# Side-chain changes in a minibinder against a Roadblock/LAMTOR2 domain protein

The target is a Roadblock/LAMTOR2 domain-containing protein from Gammaproteobacteria.

Target sequence: MSNSIIAEIRSDIIKEEPCELICLHNGLIIALSASALGCYRDQASLRDPLGNGLLSFCALESEHRIRFQGGRCITTFSGGYVGLTDGKALLISPFKARLYPNNQDGLRGLNCLGELDLPEIDVL

Starting binder sequence: SEEELKEIAEIVKKEPEEDPKYALTLAEVLAILNGFKLSEIVEEVKKISDSEKAKEFVELAQKAINQ

Predicted complex (target, then binder):
């Protein structure tokens, strides 16, 4: 089976904010908090006080709460799909990631809550 | 079932018209969740669309199938 692009999903507290981290095999990290999606160059970039290494950013509506108690992931050749414990879903493709309010919407491409541009993931 | 496969193809068809690479990832996820081969979804999409974006989706999917 081919390697997926998602290497690890873990929780962390970054600058005093709980985050779910989706770590990709190419070293990029997608960080999801209640307030934002971000794509970071590497682990050190997550905590950089000047914002060096933040490659892409999407602010989220403040009324949403995301609980990070683990999630399940479906990995594919070109990307992956992350189900969060609060019911939200994140679909990660070669050029973008999209956050959806629930699994039904994510699997139908409906009601996207936020979109994040990614550096090209060279799987195709 | 054939009914489920046609429903999946309609969902995936909407995405190739905007972003064929995103549509590929969605098709792969739906195949896994519903117990289909990616090739089955691709063939159903070909039946309902012949646009340039759908052709790009098919080409990308073939690369994924060949992996």
């Amino acid at each position: 089976m081919s390697n997926s692009i998602i290497a690890e999903i873990r929780s962390d507290i970054i600058k005093e904010e709980p985050c779910e981290l989706i770590c990709l095999h190419n070293g990029l990290i997608i960080a999801l908090s209640a307030s934002a999606l971000g794509c970071y160059r590497d682990q050190a970039s997550l905590r950089d006080p000047l914002g060096n290494g933040l490659l892409s950013f999407c602010a989220l509506e403040s009324e949403h709460r995301i609980r990070f108690q683990g999630g399940r992931c479906i990995t594919t050749f070109s990307g992956g799909y992350v189900g969060l414990t609060d019911g939200k879903a994140l679909l990660i493709s070669p050029f973008k990631a999209r956050l959806y309010p629930n699994n039904q919407d994510g699997l139908r491409g409906l009601n996207c809550l936020g979109e994040l541009d990614l550096p090209e993931i060279d799987v195709l | 079932s054939e009914e489920e496969l046609k429903e999946i193809a309609e969902i995936v068809k909407k995405e190739p018209e905007e972003d064929p690479k995103y549509a590929l990832t969605l098709a792969e996820v739906l195949a896994i969740l519903n117990g289909f081969k990616l090739s089955e979804i691709v063939e159903e999409v070909k039946k309902i669309s012949d646009s340039e974006k759908a052709k790009e989706f098919v080409e990308l999917a073939q690369k994924a199938i060949n992996q």

All structures and binding outcomes described here are computed predictions rather than measurements.

## Trial 1: E15I+E28H

The starting design is the first template, the best design so far on which changes are made. Its E15, in helix 1, forms a salt bridge with target R98, while E28, in helix 2, hydrogen-bonds to target T76, S78 and the backbone of F77 and S78.

Carrying E15I+E28H, the binder forms a predicted interaction far weaker than the template's. No reliable bound arrangement emerges. Isoleucine cannot pair with arginine, and histidine probably cannot reproduce the carboxylate's hydrogen bonds, so either change could be responsible.

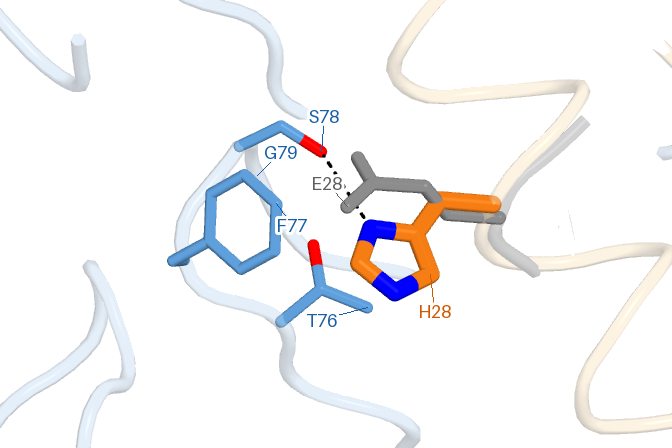
E28H beside target T76, F77, S78 and G79, with the old side chain gray, the new one orange and target residues blue. Only one of the repeated predictions is pictured each time, with dashes for its possible hydrogen bonds; only those that persist from model to model count as bonds in the text.

## Trial 2: I11Y+T25V

Binder I11, in helix 1, rests against target R108. T25, in helix 2, hydrogen-bonds to target S78 and fits against G79, L91 and S93.

I11Y+T25V leaves the design a far weaker predicted binder, and its position on the target becomes uncertain. Valine has threonine's shape but lacks its hydroxyl, a plausible cost, although the bulky tyrosine may also interfere.

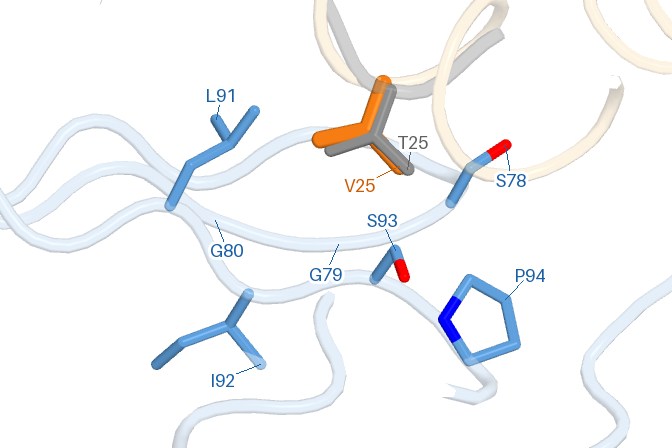
T25V with target S78, G79, L91 and S93.

## Trial 3: Y22F+T25S+E28D

Binder Y22, in helix 2, lies across target strand residues L91, S93, K96 and R98 and hydrogen-bonds to Y100. Binder T25 and E28 hold the target loop around S78.

Applied to the template, Y22F+T25S+E28D is predicted to be detrimental to binding. F22 keeps the packing without the bond to target Y100. S25 bonds to the target S78 backbone but loses G79 and L91, while D28 keeps target T76 and S78 but loses the backbone bonds and F77. The shorter side chains probably fit the loop less closely, though no change is isolated.

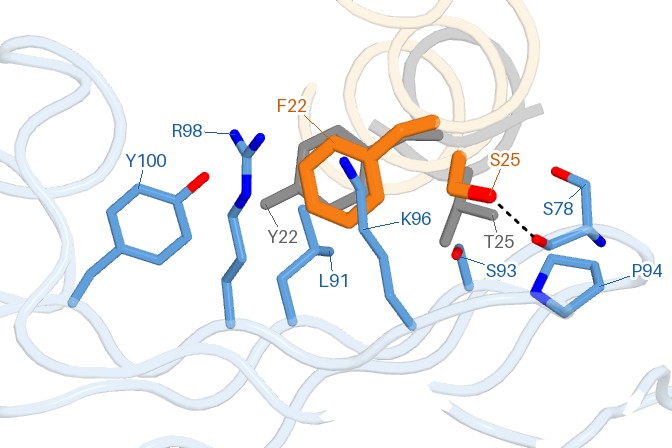
T25S and Y22F with target S78, L91, S93, K96, R98 and Y100.

## Trial 4: L26Y+L33M

In binder helix 2, L26 touches target L91 and L107, and L33 touches target I74 and L107.

With L26Y+L33M swapped in, the design is expected to bind much like the template, which is retained. Y26 keeps its neighbours and adds a hydrogen bond to the target L107 backbone, while M33 loses target I74. The gain and loss may cancel, or both may matter little.

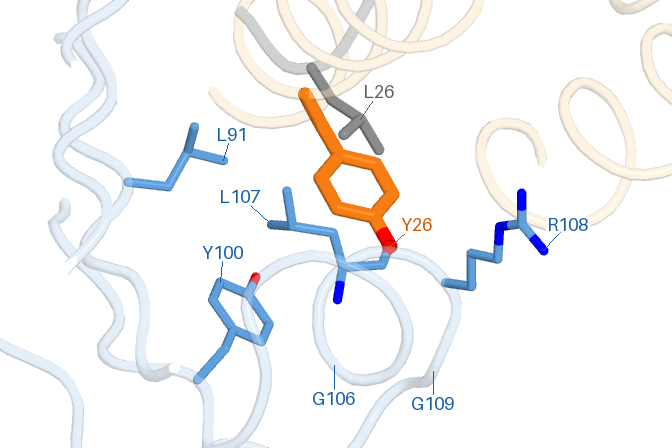
L26Y with target L91, Y100, L107 and R108.

## Trial 5: E2L+Y22F

Binder E2, early in helix 1, has no persistent target contact. Y22 lies on the target strands and hydrogen-bonds to target Y100.

Against the target, E2L+Y22F makes for a better predicted binder, which becomes the template. F22 still covers target L91, S93, K96 and R98, and L2 stays off the interface. The bond to Y100 is lost, as is the salt bridge from binder D19 to target K96. The hydroxyl therefore appears dispensable, but the contacts do not explain the gain.

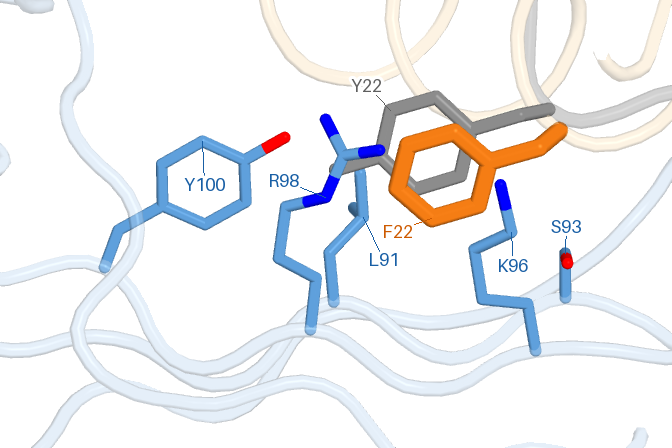
Y22F with target L91, S93, K96, R98 and Y100.

## Trial 6: F22K+V29K

Binder F22 covers target L91, S93, K96 and R98. V29, two turns along helix 2, sits against target Y81 and L91.

Bearing F22K+V29K, the binder is predicted to bind far less strongly and cannot be placed with confidence. K22 would bring positive charge near target K96 and R98, and K29 would put charge on a hydrophobic patch. Both are plausibly unfavourable.

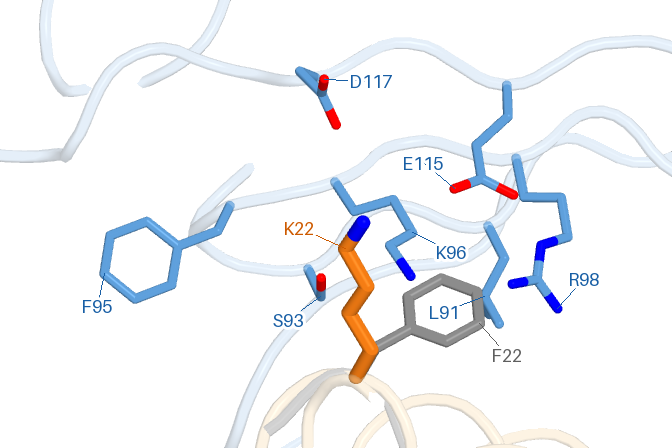
F22K, laid onto the earlier design's pose, with target L91, S93, K96 and R98.

## Trial 7: K21F+L33E+K37P

In binder helix 2, K21 touches target F95, and L33 touches target I74 and Y81. K37, in the following binder loop, makes no lasting contact.

With K21F+L33E+K37P, the modelled interaction is stronger than the template's, and all three changes are carried forward. F21 meets target P94, F95 and L124, E33 retains only target I74, and P37 remains off the interface. An aromatic ring on a nonpolar patch is a likely source of the gain, although the other changes may contribute.

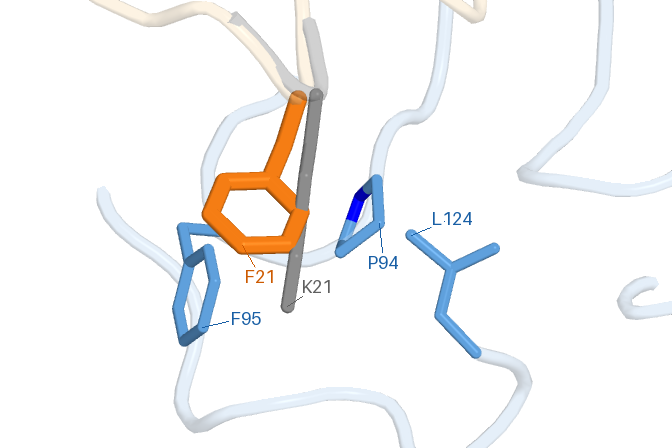
K21F with target P94, F95 and L124.

## Trial 8: I11M+F22I

Binder I11 contacts target R108, and F22 in this template contacts target L91, S93, K96, R98 and Y100.

I11M+F22I leaves the design a weaker predicted binder. M11 still reaches target R108, and I22 keeps all those neighbours except Y100. Binder T25 loses its backbone bond to target S78 and binder L26 leaves target L91, although binder E33 gains a salt bridge to target R72. Branched isoleucine may seat the helix on the strands less well than a flat ring does.

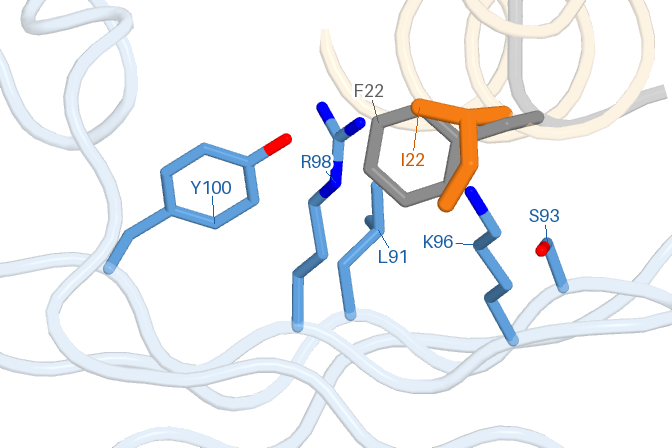
F22I with target L91, S93, K96, R98 and Y100.

## Trial 9: L24H+T25I

Binder L24, in helix 2, lies against target S78 and L124. Its neighbour T25 hydrogen-bonds to target S78 and touches G79, L91 and S93.

L24H+T25I is predicted to be highly detrimental to binding. H24 bonds to target S78 and touches T76 and F77, while I25 lies on target G79, G80 and Y81. Binder E28 loses its bonds to target T76 and the F77 backbone, and binder F21 loses target L124. The helix appears to shift, perhaps because a larger side chain without a hydroxyl cannot occupy threonine's site.

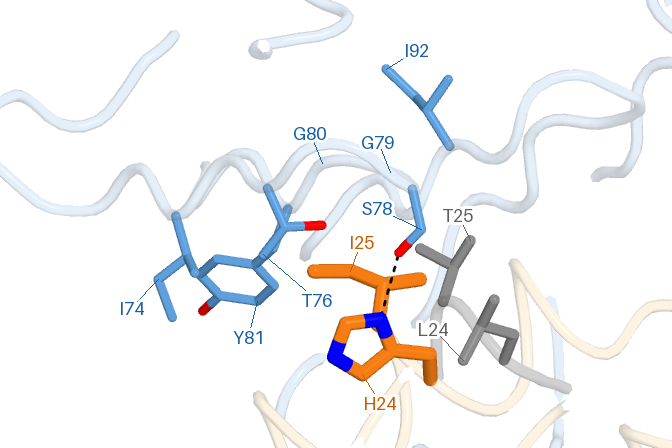
T25I and L24H with target T76, S78, G79, G80 and Y81.

## Trial 10: E28K+I32V+Q67M

Binder E28 hydrogen-bonds to the target's T76–S78 loop. I32, a turn further on, touches target I74, and the binder's C-terminal Q67 touches target F77.

Once E28K+I32V+Q67M is swapped in, the binder ends up far weaker in the prediction. K28 lies on target I74 and T76 and bonds to the T75 backbone. V32 and M67 keep their partners, with M67 also reaching target N3, while binder L24 and T25 lose contacts with target S78. Lysine cannot accept hydrogen bonds as glutamate does, which probably loosens the hold on the loop.

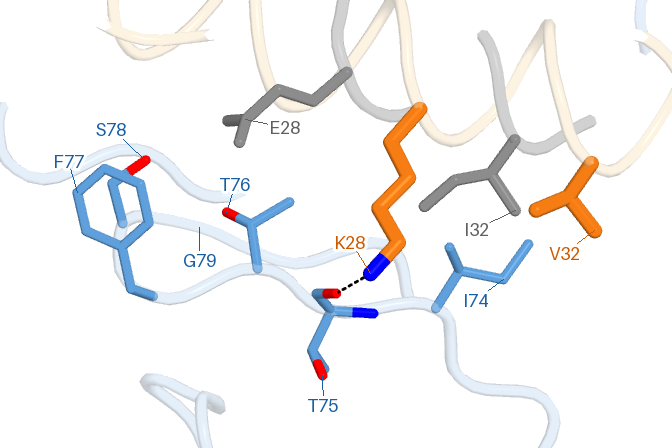
E28K and I32V with target I74, T75, T76, F77 and S78.

## Trial 11: F21H+L24I+E28R

Binder F21 rests on target P94, F95 and L124, and binder L24 on target S78 and L124. E28 bonds to the target's T76–S78 loop.

F21H+L24I+E28R makes for a far worse predicted binder, with no dependable binding geometry. Arginine, like lysine, offers hydrogen-bond donors where the loop seems to need an acceptor. The more polar histidine may also suit the nonpolar patch poorly.

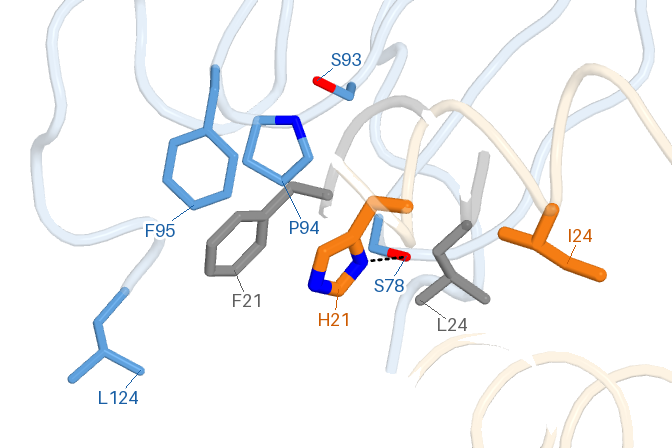
F21H and L24I with target S78, P94, F95 and L124.

## Trial 12: I11Q+D19N+F21S

Binder I11 touches target R108, and D19, in the loop before helix 2, touches target K96. F21 covers target P94, F95 and L124.

Bearing I11Q+D19N+F21S, the binder is expected to bind much less strongly. Q11 keeps target R108 and bonds to the backbone of L107 and G109, but N19 and S21 only graze the target. Loss of the ring's packing plausibly outweighs the new helix 1 contacts, which include a salt bridge from binder E4 to target R108.

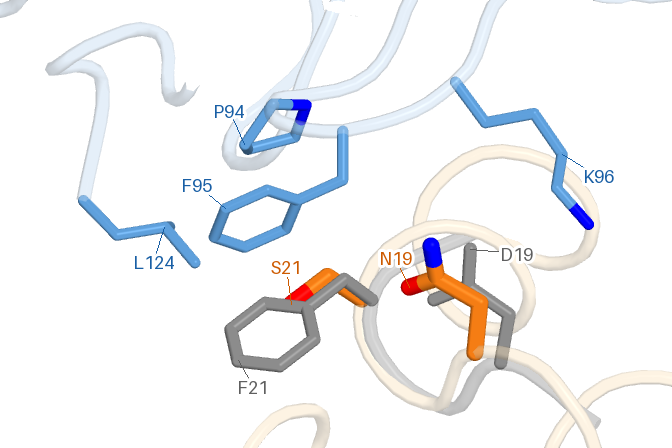
F21S and D19N with target P94, F95, K96 and L124.

## Trial 13: E28N+V29I

Binder E28 bonds to the target's T76–S78 loop, and adjacent V29 fits against target Y81 and L91.

Carrying E28N+V29I, the binder forms a computed interaction far weaker than the template's, and no well-defined complex results. Asparagine is shorter than glutamate and uncharged, so it may miss the loop backbone. Isoleucine's extra carbon could also crowd its site.

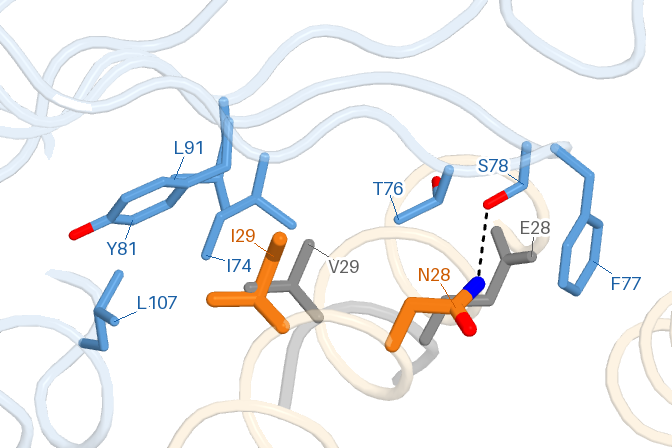
E28N and V29I with target T76, F77, S78, Y81 and L91.

## Trial 14: V29K

Binder V29, which contacts target Y81 and L91, is here changed alone.

V29K leaves the design a far weaker predicted binder, without a trustworthy placement on the target. The likely cause is the cost of burying a long, charged side chain against hydrophobic residues. This change could account for the loss in trial 6, so the effect of F22K remains unresolved.

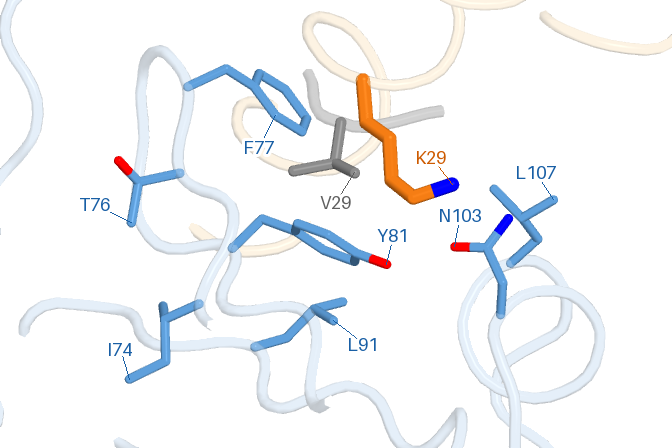
V29K with target I74, Y81, L91 and L107.

## Trial 15: I8V+I32L+A64L

Binder I8, in helix 1, brushes target R108. I32 rests on target I74, and A64, in binder helix 4, on target F77.

Applied to the template, I8V+I32L+A64L is predicted to be detrimental to binding. V8 has no consistent contact, L32 only skims target I74 and T76, and L64 stays on target F77. Binder F21 also loses target L124. Looser packing at either end of helix 2 may explain the decline.

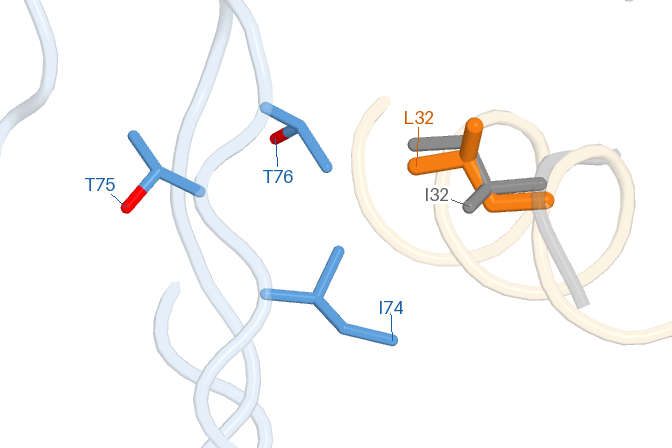
I32L with target I74, T75 and T76.

## Trial 16: P16I

Binder P16 lies late in helix 1 and has no stable contact with the target.

P16I makes for a better predicted binder and becomes part of the template. I16 is also off the interface, so contacts do not explain the gain. Replacing proline restores a backbone amide hydrogen, which may steady the helix and help position the residues that follow.

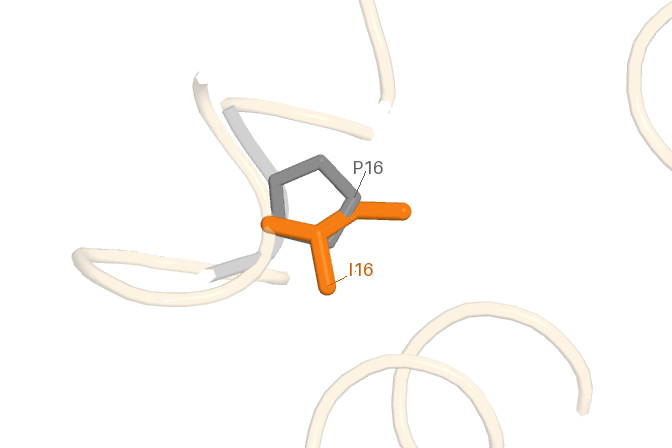
P16I, with no target residue close enough to be drawn.

## Trial 17: F22L+V29A

Binder F22 lies on target L91, S93, K96 and R98, and V29 now touches target Y81, L91 and L107.

With F22L+V29A swapped in, the binder ends up far weaker in the prediction, and the template stands. L22 loses target K96, as does binder D19, and A29 makes only glancing contact. Both smaller side chains probably leave the interface underfilled, a loss that a new salt bridge from binder E18 to target R98 does not appear to offset.

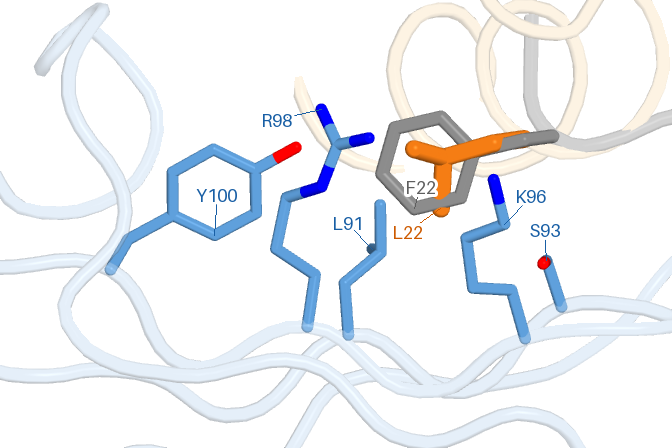
F22L with target L91, S93, K96, R98 and Y100.

## The resulting design: E2L+P16I+K21F+Y22F+L33E+K37P

The best design combines the changes from trials 5, 7 and 16. It is predicted to bind far better than the starting design, and its interface is modelled with confidence.

Final binder sequence: SLEELKEIAEIVKKEIEEDPFFALTLAEVLAIENGFPLSEIVEEVKKISDSEKAKEFVELAQKAINQ

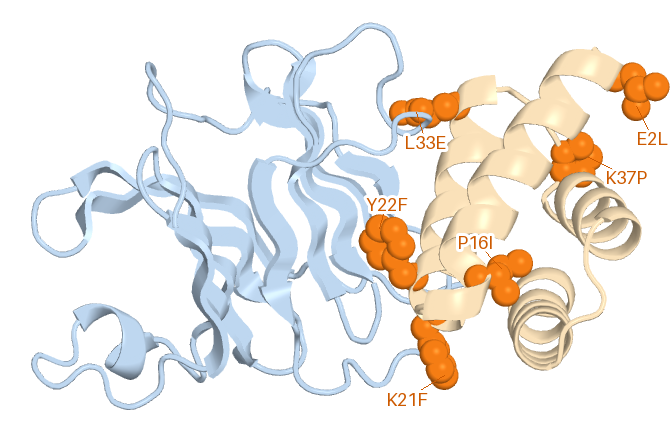
The whole final complex, with the target pale blue, the binder pale orange and the side chains that differ from the start as orange spheres.

## What the predictions favour

Binder helix 2 carries most of the interface. Because most changes come in groups, the preferences at individual positions are largely inferred.

Against the target's T76–S78 loop, the predictions favour threonine at binder position 25 and glutamate at 28. Threonine combines a hydroxyl with compact packing, and glutamate has the length to accept hydrogen bonds from the loop backbone. Every variant replacing either fares worse, even the one with similar serine and aspartate.

On the neighbouring surfaces, they favour phenylalanine at binder position 21, against target P94, F95 and L124, and an aromatic ring at 22, across target L91, S93, K96 and R98, where a hydroxyl is unnecessary. Valine at binder position 29 suits target Y81, L91 and L107, and isoleucine at 32 suits target I74.

Around this core, binder E7, E15 and E18 pair with target R108, R98 and K96 respectively, and the binder's C-terminal end rests on target F77. Binder positions 26 and 33 tolerate some variation, and isoleucine is favoured over proline at 16 despite making no steady contact.

The clearest change to avoid is lysine at binder position 29. The predictions also argue against shortening or reversing the charge of E28, removing the hydroxyl of T25, and trading the rings at 21 and 22 for smaller or more polar side chains.